# Side-chain replacements in a minibinder against a DUF1919 protein

The target is a DUF1919 domain-containing protein from Gammaproteobacteria.

Target sequence: MNRVILFLYRKTLFTFFRFFKKRSYRNKNKEKNITIISSNCIGGCIYNDLGLKFNSPTINLFFEANNYIKFCKNLKYYLNVELIESKNTKTTYPIGILDDIEIHFLHYSNFFEAKKKWDSRKKRVNYEKLFFIMTDRDKCNNTHVTQFLNLPYKNKIFFSSKNININDNSFIYCYKEKGEYISQNFPTFRKYEKYINIIDWINKQ

Starting binder sequence: MSLRELARRLTRAFLEFLRYAIEQYNRPRTPEDADRGPHWDYDAPSDNKARPFMSAADIALLVIVYLIILAAILANA

A model of the two together, with the target as the first chain:
Amino acid sequence: MNRVILFLYRKTLFTFFRFFKKRSYRNKNKEKNITIISSNCIGGCIYNDLGLKFNSPTINLFFEANNYIKFCKNLKYYLNVELIESKNTKTTYPIGILDDIEIHFLHYSNFFEAKKKWDSRKKRVNYEKLFFIMTDRDKCNNTHVTQFLNLPYKNKIFFSSKNININDNSFIYCYKEKGEYISQNFPTFRKYEKYINIIDWINKQ
Amino acid sequence: MSLRELARRLTRAFLEFLRYAIEQYNRPRTPEDADRGPHWDYDAPSDNKARPFMSAADIALLVIVYLIILAAILANA
């Protein structure tokens, strides 16, 4: 598709249809104080669409898979560790360090703003209503998939571009994703909505 | 459903959306907006600031698209 046409579509028709979808979500959703822990921007997209306050620190950022698994295994620990700036990075965005893991603050202009948002949002975590999201991006391998699915959390979803024959309701094979991993625009265009009903997932818990 | 009824439904949906878009464009911004979902969508802005979900130019383009679609429907009604 021509880049100009895709840009115009996203700015007009996609936004128009998203307005009605967001209104439908907000009318149907009964959960207000949920915490979505997400390896990338999908969690923030869900919060945005439901019109909810960001009661989670994992907003507008991403983890490499190994770091995300560590973070989820010891969630309360890592949320009590001070976030420290990683210096001399080669990225255009800040990288934070929590003890032995790195966090890529992709959509933050500087570390000060990233830390400010992280510190305020982590205080709003509701440990009674946790939802975990991971995808097969960012150096994820089959071992990481198994580790994620074995985490002792009730509400988990893993989005995969590959069918690796896992018999687990938390594992979602995204058959329209043809690449080595789910596409970069998977959150932006809400492609996950094809595979799960977000309201059903959040409100049935 | 007739083409005239389709045109009526499209117009109602569009006007409802347009009113919402104008309301959001004119709404006073608060610090809480940067911490809530209605303005934080897509590839998020690098400064994490609350922003209107559509610019004035985006709204104008959508109006043009709507008028073209409506004219086509009515021409075939």

All structures and binding effects described here are computed, and none has been measured.

## The first helix, the loop and the third helix

Binder E16, in the first helix, forms a salt bridge with target R23, while binder N48, in the loop, hydrogen-bonds to target N60 and rests against Y108. What follows from combining E16P and N48T?

Prediction: Computed affinity decreases, and the variant cannot be placed reliably on the target. Proline removes the charge and may distort the helix, but the two effects are not separated. The starting design remains the parent sequence.

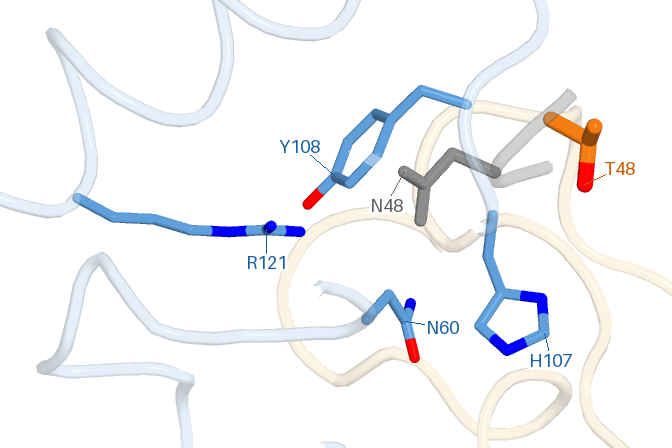
N48T overlaid on the earlier pose near target N60, H107, Y108 and R121, with the old side chain gray, the new one orange and target residues blue. Throughout, dashed lines are the polar contacts of just the one model drawn; the description keeps to bonds found in a majority of the models.

Binder T11, in the first helix, has no stable target contact, and loop residue R36 only grazes target L52 and F54. How does a variant with T11I and R36Y fare?

Prediction: It underperforms in silico and is set aside. No dependable complex emerges, and the sparse original contacts do not explain the loss.

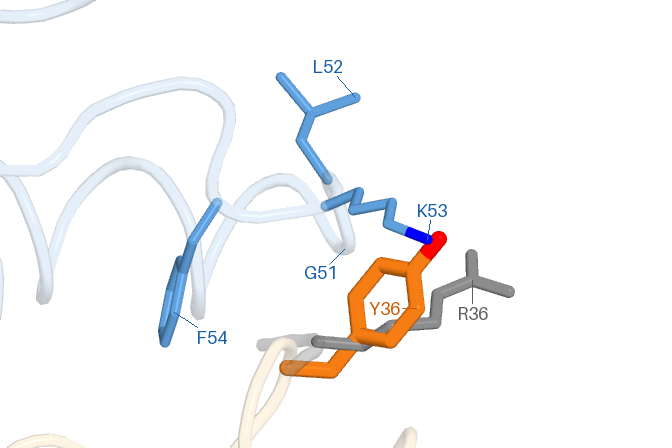
R36Y beside target G51, L52, K53 and F54.

In the binder's third helix, L62 lies against target T12 and F16. What does L62K do?

Prediction: Modelled binding is weaker, with no well-defined arrangement, so the parent sequence stands. A long, positively charged side chain may be unwelcome this close to target K11 and the nonpolar F16.

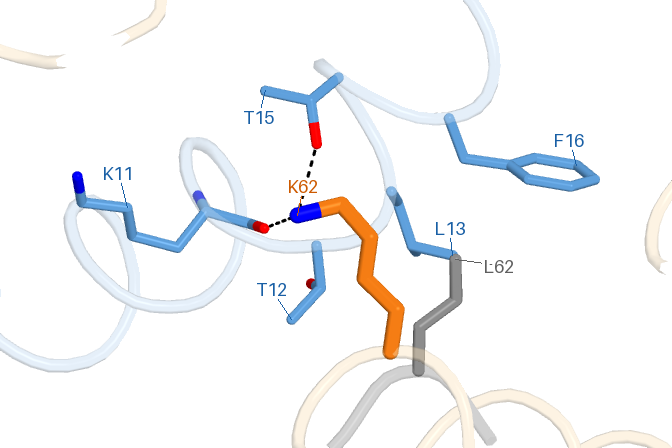
L62K among target K11, T12, L13, T15 and F16.

Binder Y20, in the first helix, contacts target F19. Loop residue W40 lies against target F54 and N60, hydrogen-bonding to N60 and, through its backbone, to target N48. What is the effect of Y20W with W40T?

Prediction: The calculation disfavors the pair, which is dropped, and leaves the binding geometry uncertain. Threonine probably cannot fill the space of a tryptophan ring, although Y20W may also contribute.

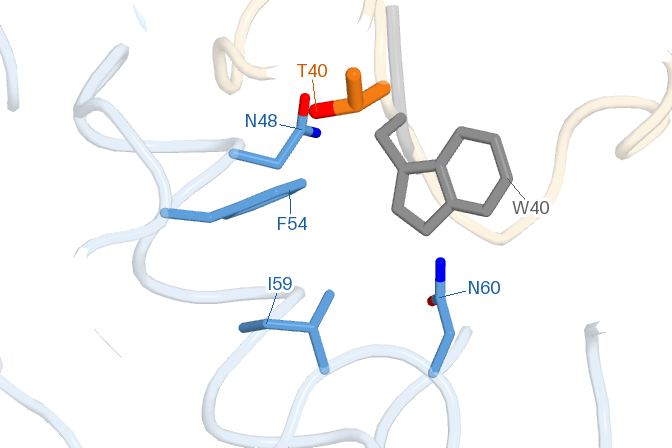
W40T with target N48, F54, I59 and N60.

The backbone of binder S46, in the loop, hydrogen-bonds to that of target S109. How does S46D compare?

Prediction: Computed affinity increases, and S46D joins the parent sequence. D46 only brushes target N60 and H107, and the bond to S109 is gone, so its contacts do not account for the gain.

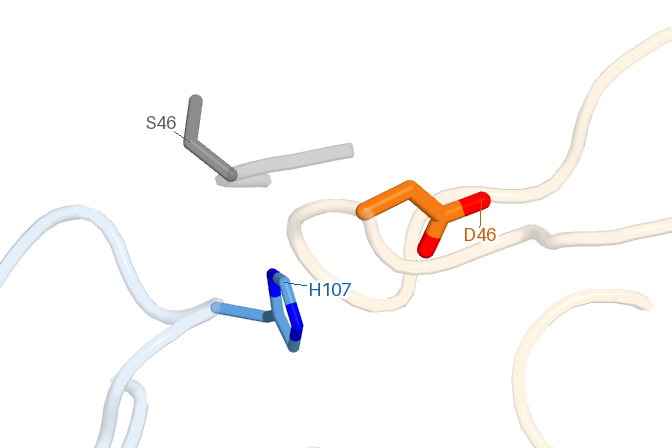
S46D near target H107, with the old binder overlaid on the new pose.

Binder Y42, in the loop, lightly touches target T188, and L61, in the third helix, sits against target T12. What happens with Y42V and L61P?

Prediction: Modelled binding is far weaker, no reliable placement is found, and neither replacement is kept. Proline lacks the amide hydrogen a helix relies on, making it a plausible cause, but losing the tyrosine ring could matter too.

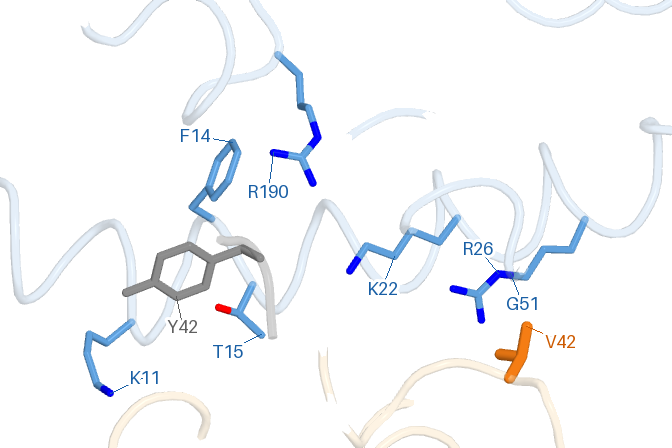
Y42V overlaid on the earlier pose, with target residues including K11, T15, G51 and R190.

## The contacts along the target's N-terminal helix

The acidic binder residue E16 pairs with target R23. What is expected from E16R alone?

Prediction: Expected affinity decreases and the complex is poorly defined, so E16 stays. The likely reason is that an attraction gives way to repulsion between arginines.

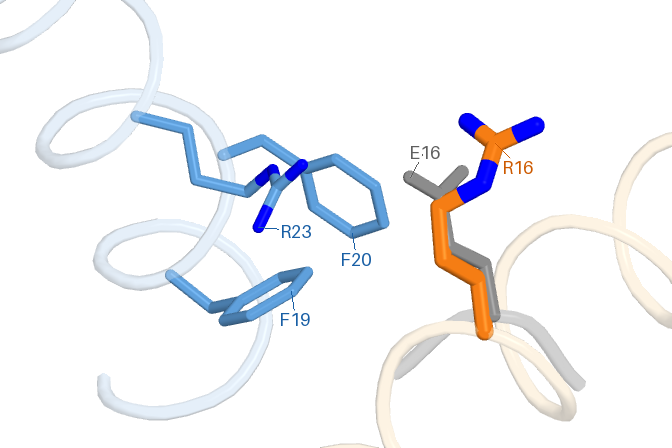
E16R facing target F19, F20 and R23.

E16D shortens the binder's partner for target R23, while D41A replaces a loop residue with no lasting target contact. How do they perform together?

Prediction: The variant underperforms by a wide margin in silico, has no trustworthy bound structure, and is discarded. Aspartate may be too short for the salt bridge, or D41 may help shape the loop; this pair cannot distinguish the two.

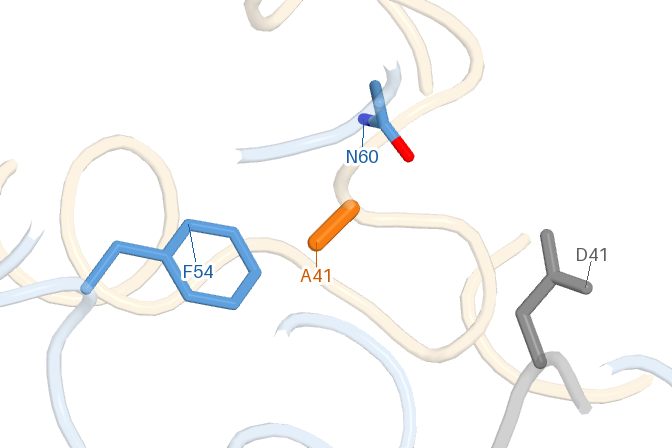
D41A overlaid on the earlier pose, with target F54 and N60.

Binder A13, in the first helix, nestles against target F20. How does the calculation treat A13F?

Prediction: It disfavors the replacement and finds no clear binding mode, so alanine is retained. A methyl group presumably allows a close approach that a phenyl ring obstructs.

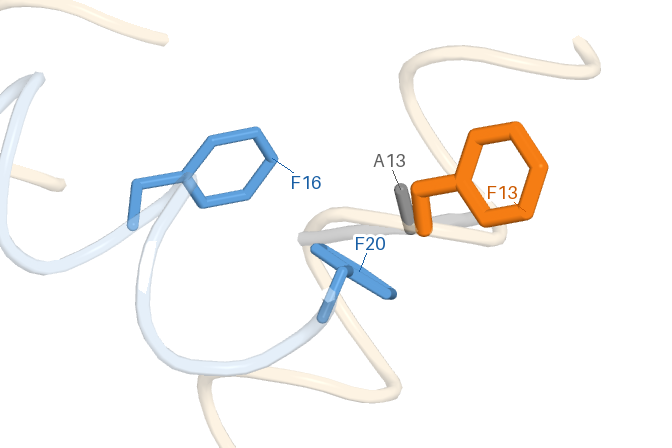
A13F next to target F16 and F20.

Binder V65, in the third helix, meets target L13. What comes of V65W?

Prediction: Computed binding is weaker and the binder's position is uncertain, leaving the parent sequence unchanged. Both side chains are hydrophobic, which suggests that tryptophan's size or shape is the difficulty.

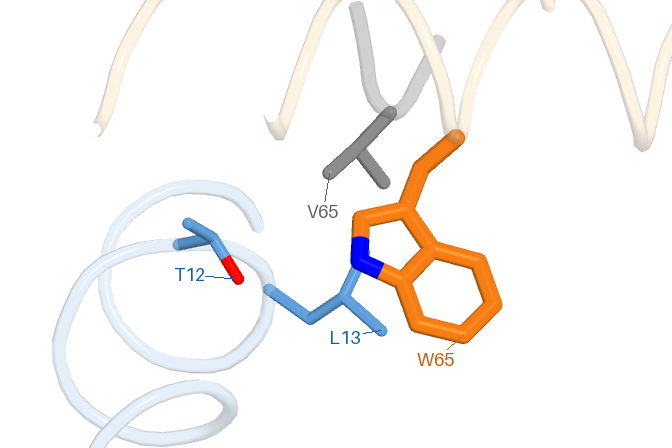
V65W next to target T12 and L13.

Lysine is another option for binder E16, the salt-bridge partner of target R23. Where does E16K stand?

Prediction: Modelled affinity decreases sharply, with no settled complex, and glutamate stays. Both basic residues have now been tested alone, supporting the inference that a positive charge opposite target R23 is costly.

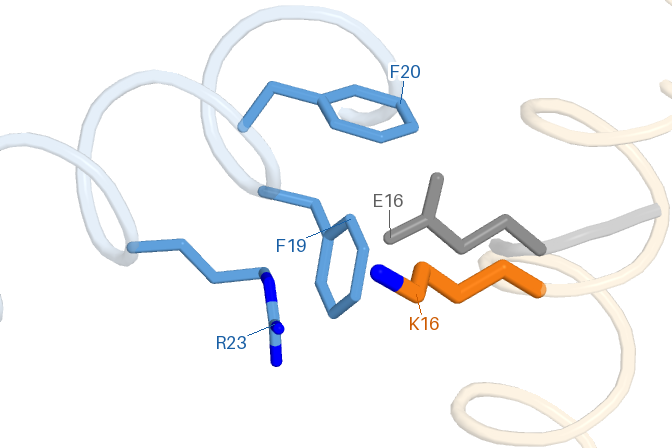
E16K facing target F19, F20 and R23.

Binder M54, in the loop just before the third helix, leans on target T15. What does M54Y bring?

Prediction: The calculation strongly disfavors it and yields no dependable structure, so it is not kept. Flexible methionine may fit a space that a rigid aromatic ring cannot.

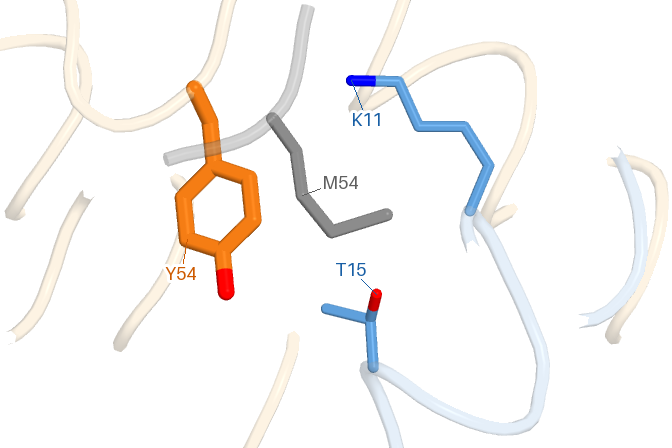
M54Y near target K11 and T15.

## The binder's long loop

Binder D46 makes only glancing contact with target N60 and H107. Does D46L change the picture?

Prediction: Computed affinity is about the same, and the parent sequence keeps D46. Leucine settles against target H107. Since a nonpolar residue serves about as well, the earlier gain over serine probably does not depend on negative charge.

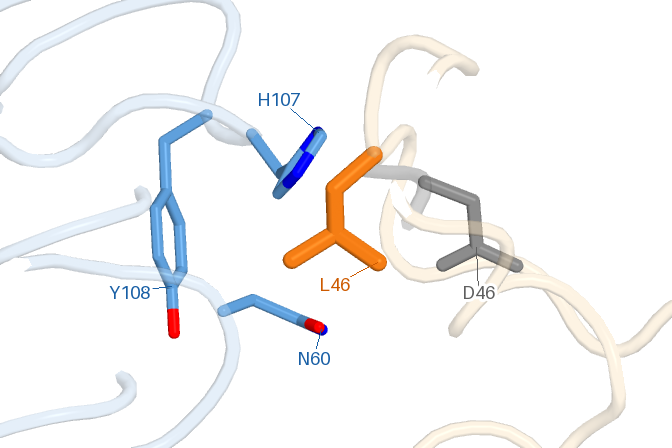
D46L with target N60, H107 and Y108.

Binder D41 has no consistent target partner, whereas D43 lies against target R10 and T188, with a salt bridge to the first and a hydrogen bond to the second. What results from D41N with D43E?

Prediction: The variant performs on a par with the parent sequence in silico and is not adopted. N41 grazes target R10. E43 still touches target T188 but trades the earlier polar links for a backbone hydrogen bond to target H107, and binder Y42 gains a hydrogen bond to target N60. Gains and losses may roughly cancel.

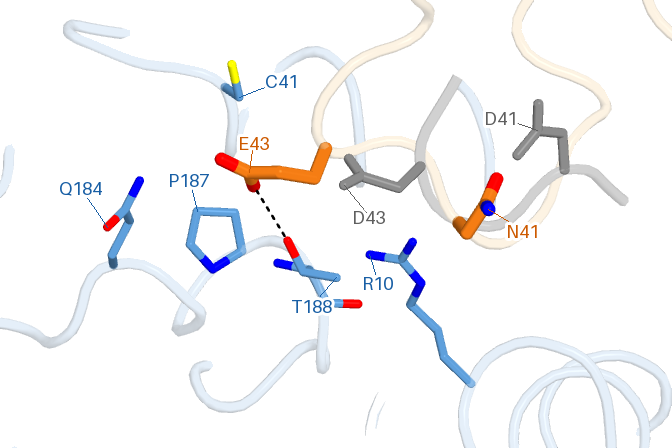
D41N and D43E with target R10, C41, Q184, P187 and T188.

Binder R36 skims target L52, K53 and F54. Binder N48 hydrogen-bonds to target N60 and R121 and rests on Y108 and K117. How do R36Y and N48G fare together?

Prediction: Modelled binding is much stronger, and both replacements enter the parent sequence. Y36 lies against target K53, G48 scarcely reaches target K117, and binder W40 gains a hydrogen bond to target N60. Tyrosine removes a positive charge beside a lysine, and glycine may let the loop settle differently. Neither can take sole credit, especially as R36Y also appears in the disfavored pairing with T11I.

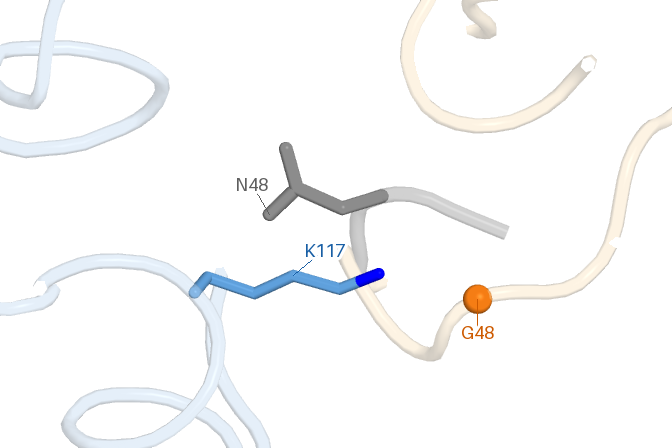
N48G near target K117, with the old binder overlaid on the new pose.

## The helices around target F16

Binder L62 still rests on target T12 and F16. What is the effect of L62S?

Prediction: Computed affinity increases greatly, and L62S is carried forward. Serine only brushes target K11 and T12, but binder A13 now reaches target F16, and binder L61 reaches target L8. A smaller residue may let the helices seat more closely. This suggests that the trouble with L62K is lysine's length or charge, more than the loss of leucine.

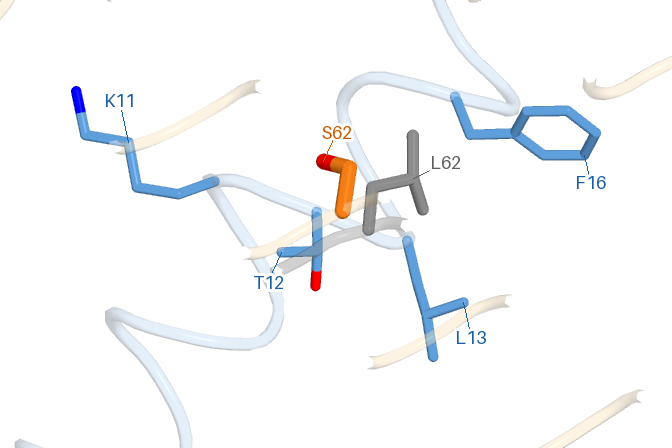
L62S among target K11, T12, L13 and F16.

Binder F17, in the first helix, presses against target T15, F16 and F19, while A34, in the second, lightly touches target F54, K117 and R121. What follows from F17W with A34W?

Prediction: The pair underperforms severely in silico and is not retained. W17 keeps the same partners, W34 makes a backbone hydrogen bond to target R121, and binder D46 gains a salt bridge with target K117. However, binder G37 loses its backbone hydrogen bond to target N48, and binder F53 loses its packing against target T15 and F19. The added bulk probably displaces the loop, though either tryptophan could be responsible.

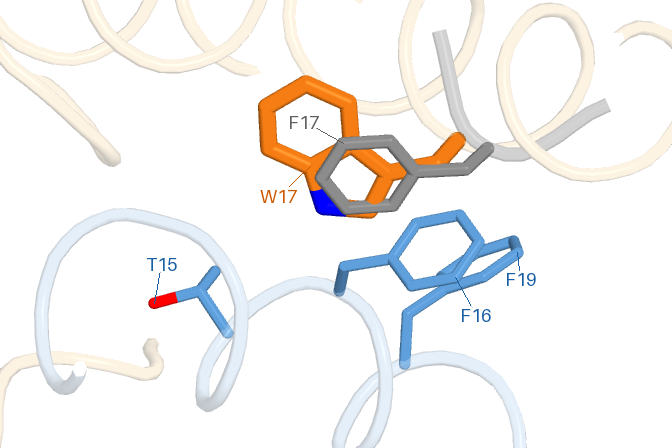
F17W against target T15, F16 and F19.

## The whole interface

The best design carries R36Y, S46D, N48G and L62S, and its predicted binding is far stronger than that of the start, with a confidently modelled interface.

Final binder sequence: MSLRELARRLTRAFLEFLRYAIEQYNRPRTPEDADYGPHWDYDAPDDGKARPFMSAADIALSVIVYLIILAAILANA

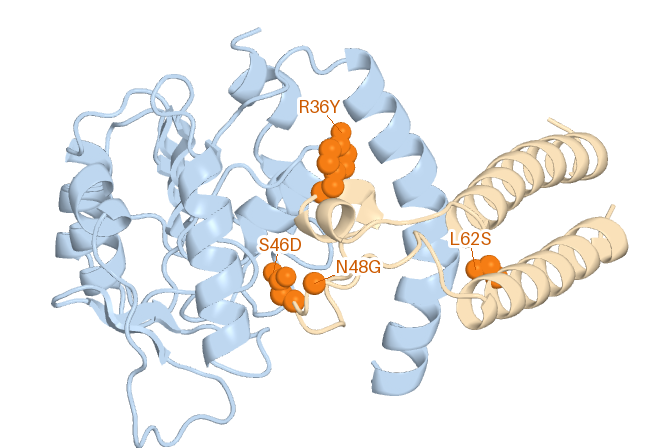
The final complex, with the target pale blue, the binder pale orange and side chains that differ from the start as orange spheres.

Along the target's N-terminal helix, the predictions favor a closely fitted nonpolar surface. Binder A13, F14, F17 and Y20 cover the patch formed by target F16, F19 and F20. Binder F53 and M54 meet target T15, while L61 and V65 cover target L8, T12 and L13. The calculations prefer small side chains at binder positions 13 and 62, and glutamate at 16, opposite target R23.

In the second helix and loop, the favored design answers basic target residues with acids: D35 pairs with target R121 and R124, and D43 with target R10 and K11. Aromatic side chains supply the packing, with Y36 on target G51 to K53, W40 near target F54 and N60, and Y42 on target C41, C45 and T188. Binder position 48 is glycine, favored in combination with Y36. In the final model, binder D46 hydrogen-bonds to target N60 and Y108 and pairs with R121, although leucine does about as well there in an earlier parent sequence.

The predictions argue against positive charge at binder positions 16 and 62, and against aromatic bulk at 13, 54 and 65. With less certainty, because the replacements come in pairs, they also discourage prolines in the helices, a small residue in place of W40, and tryptophans at 17 and 34.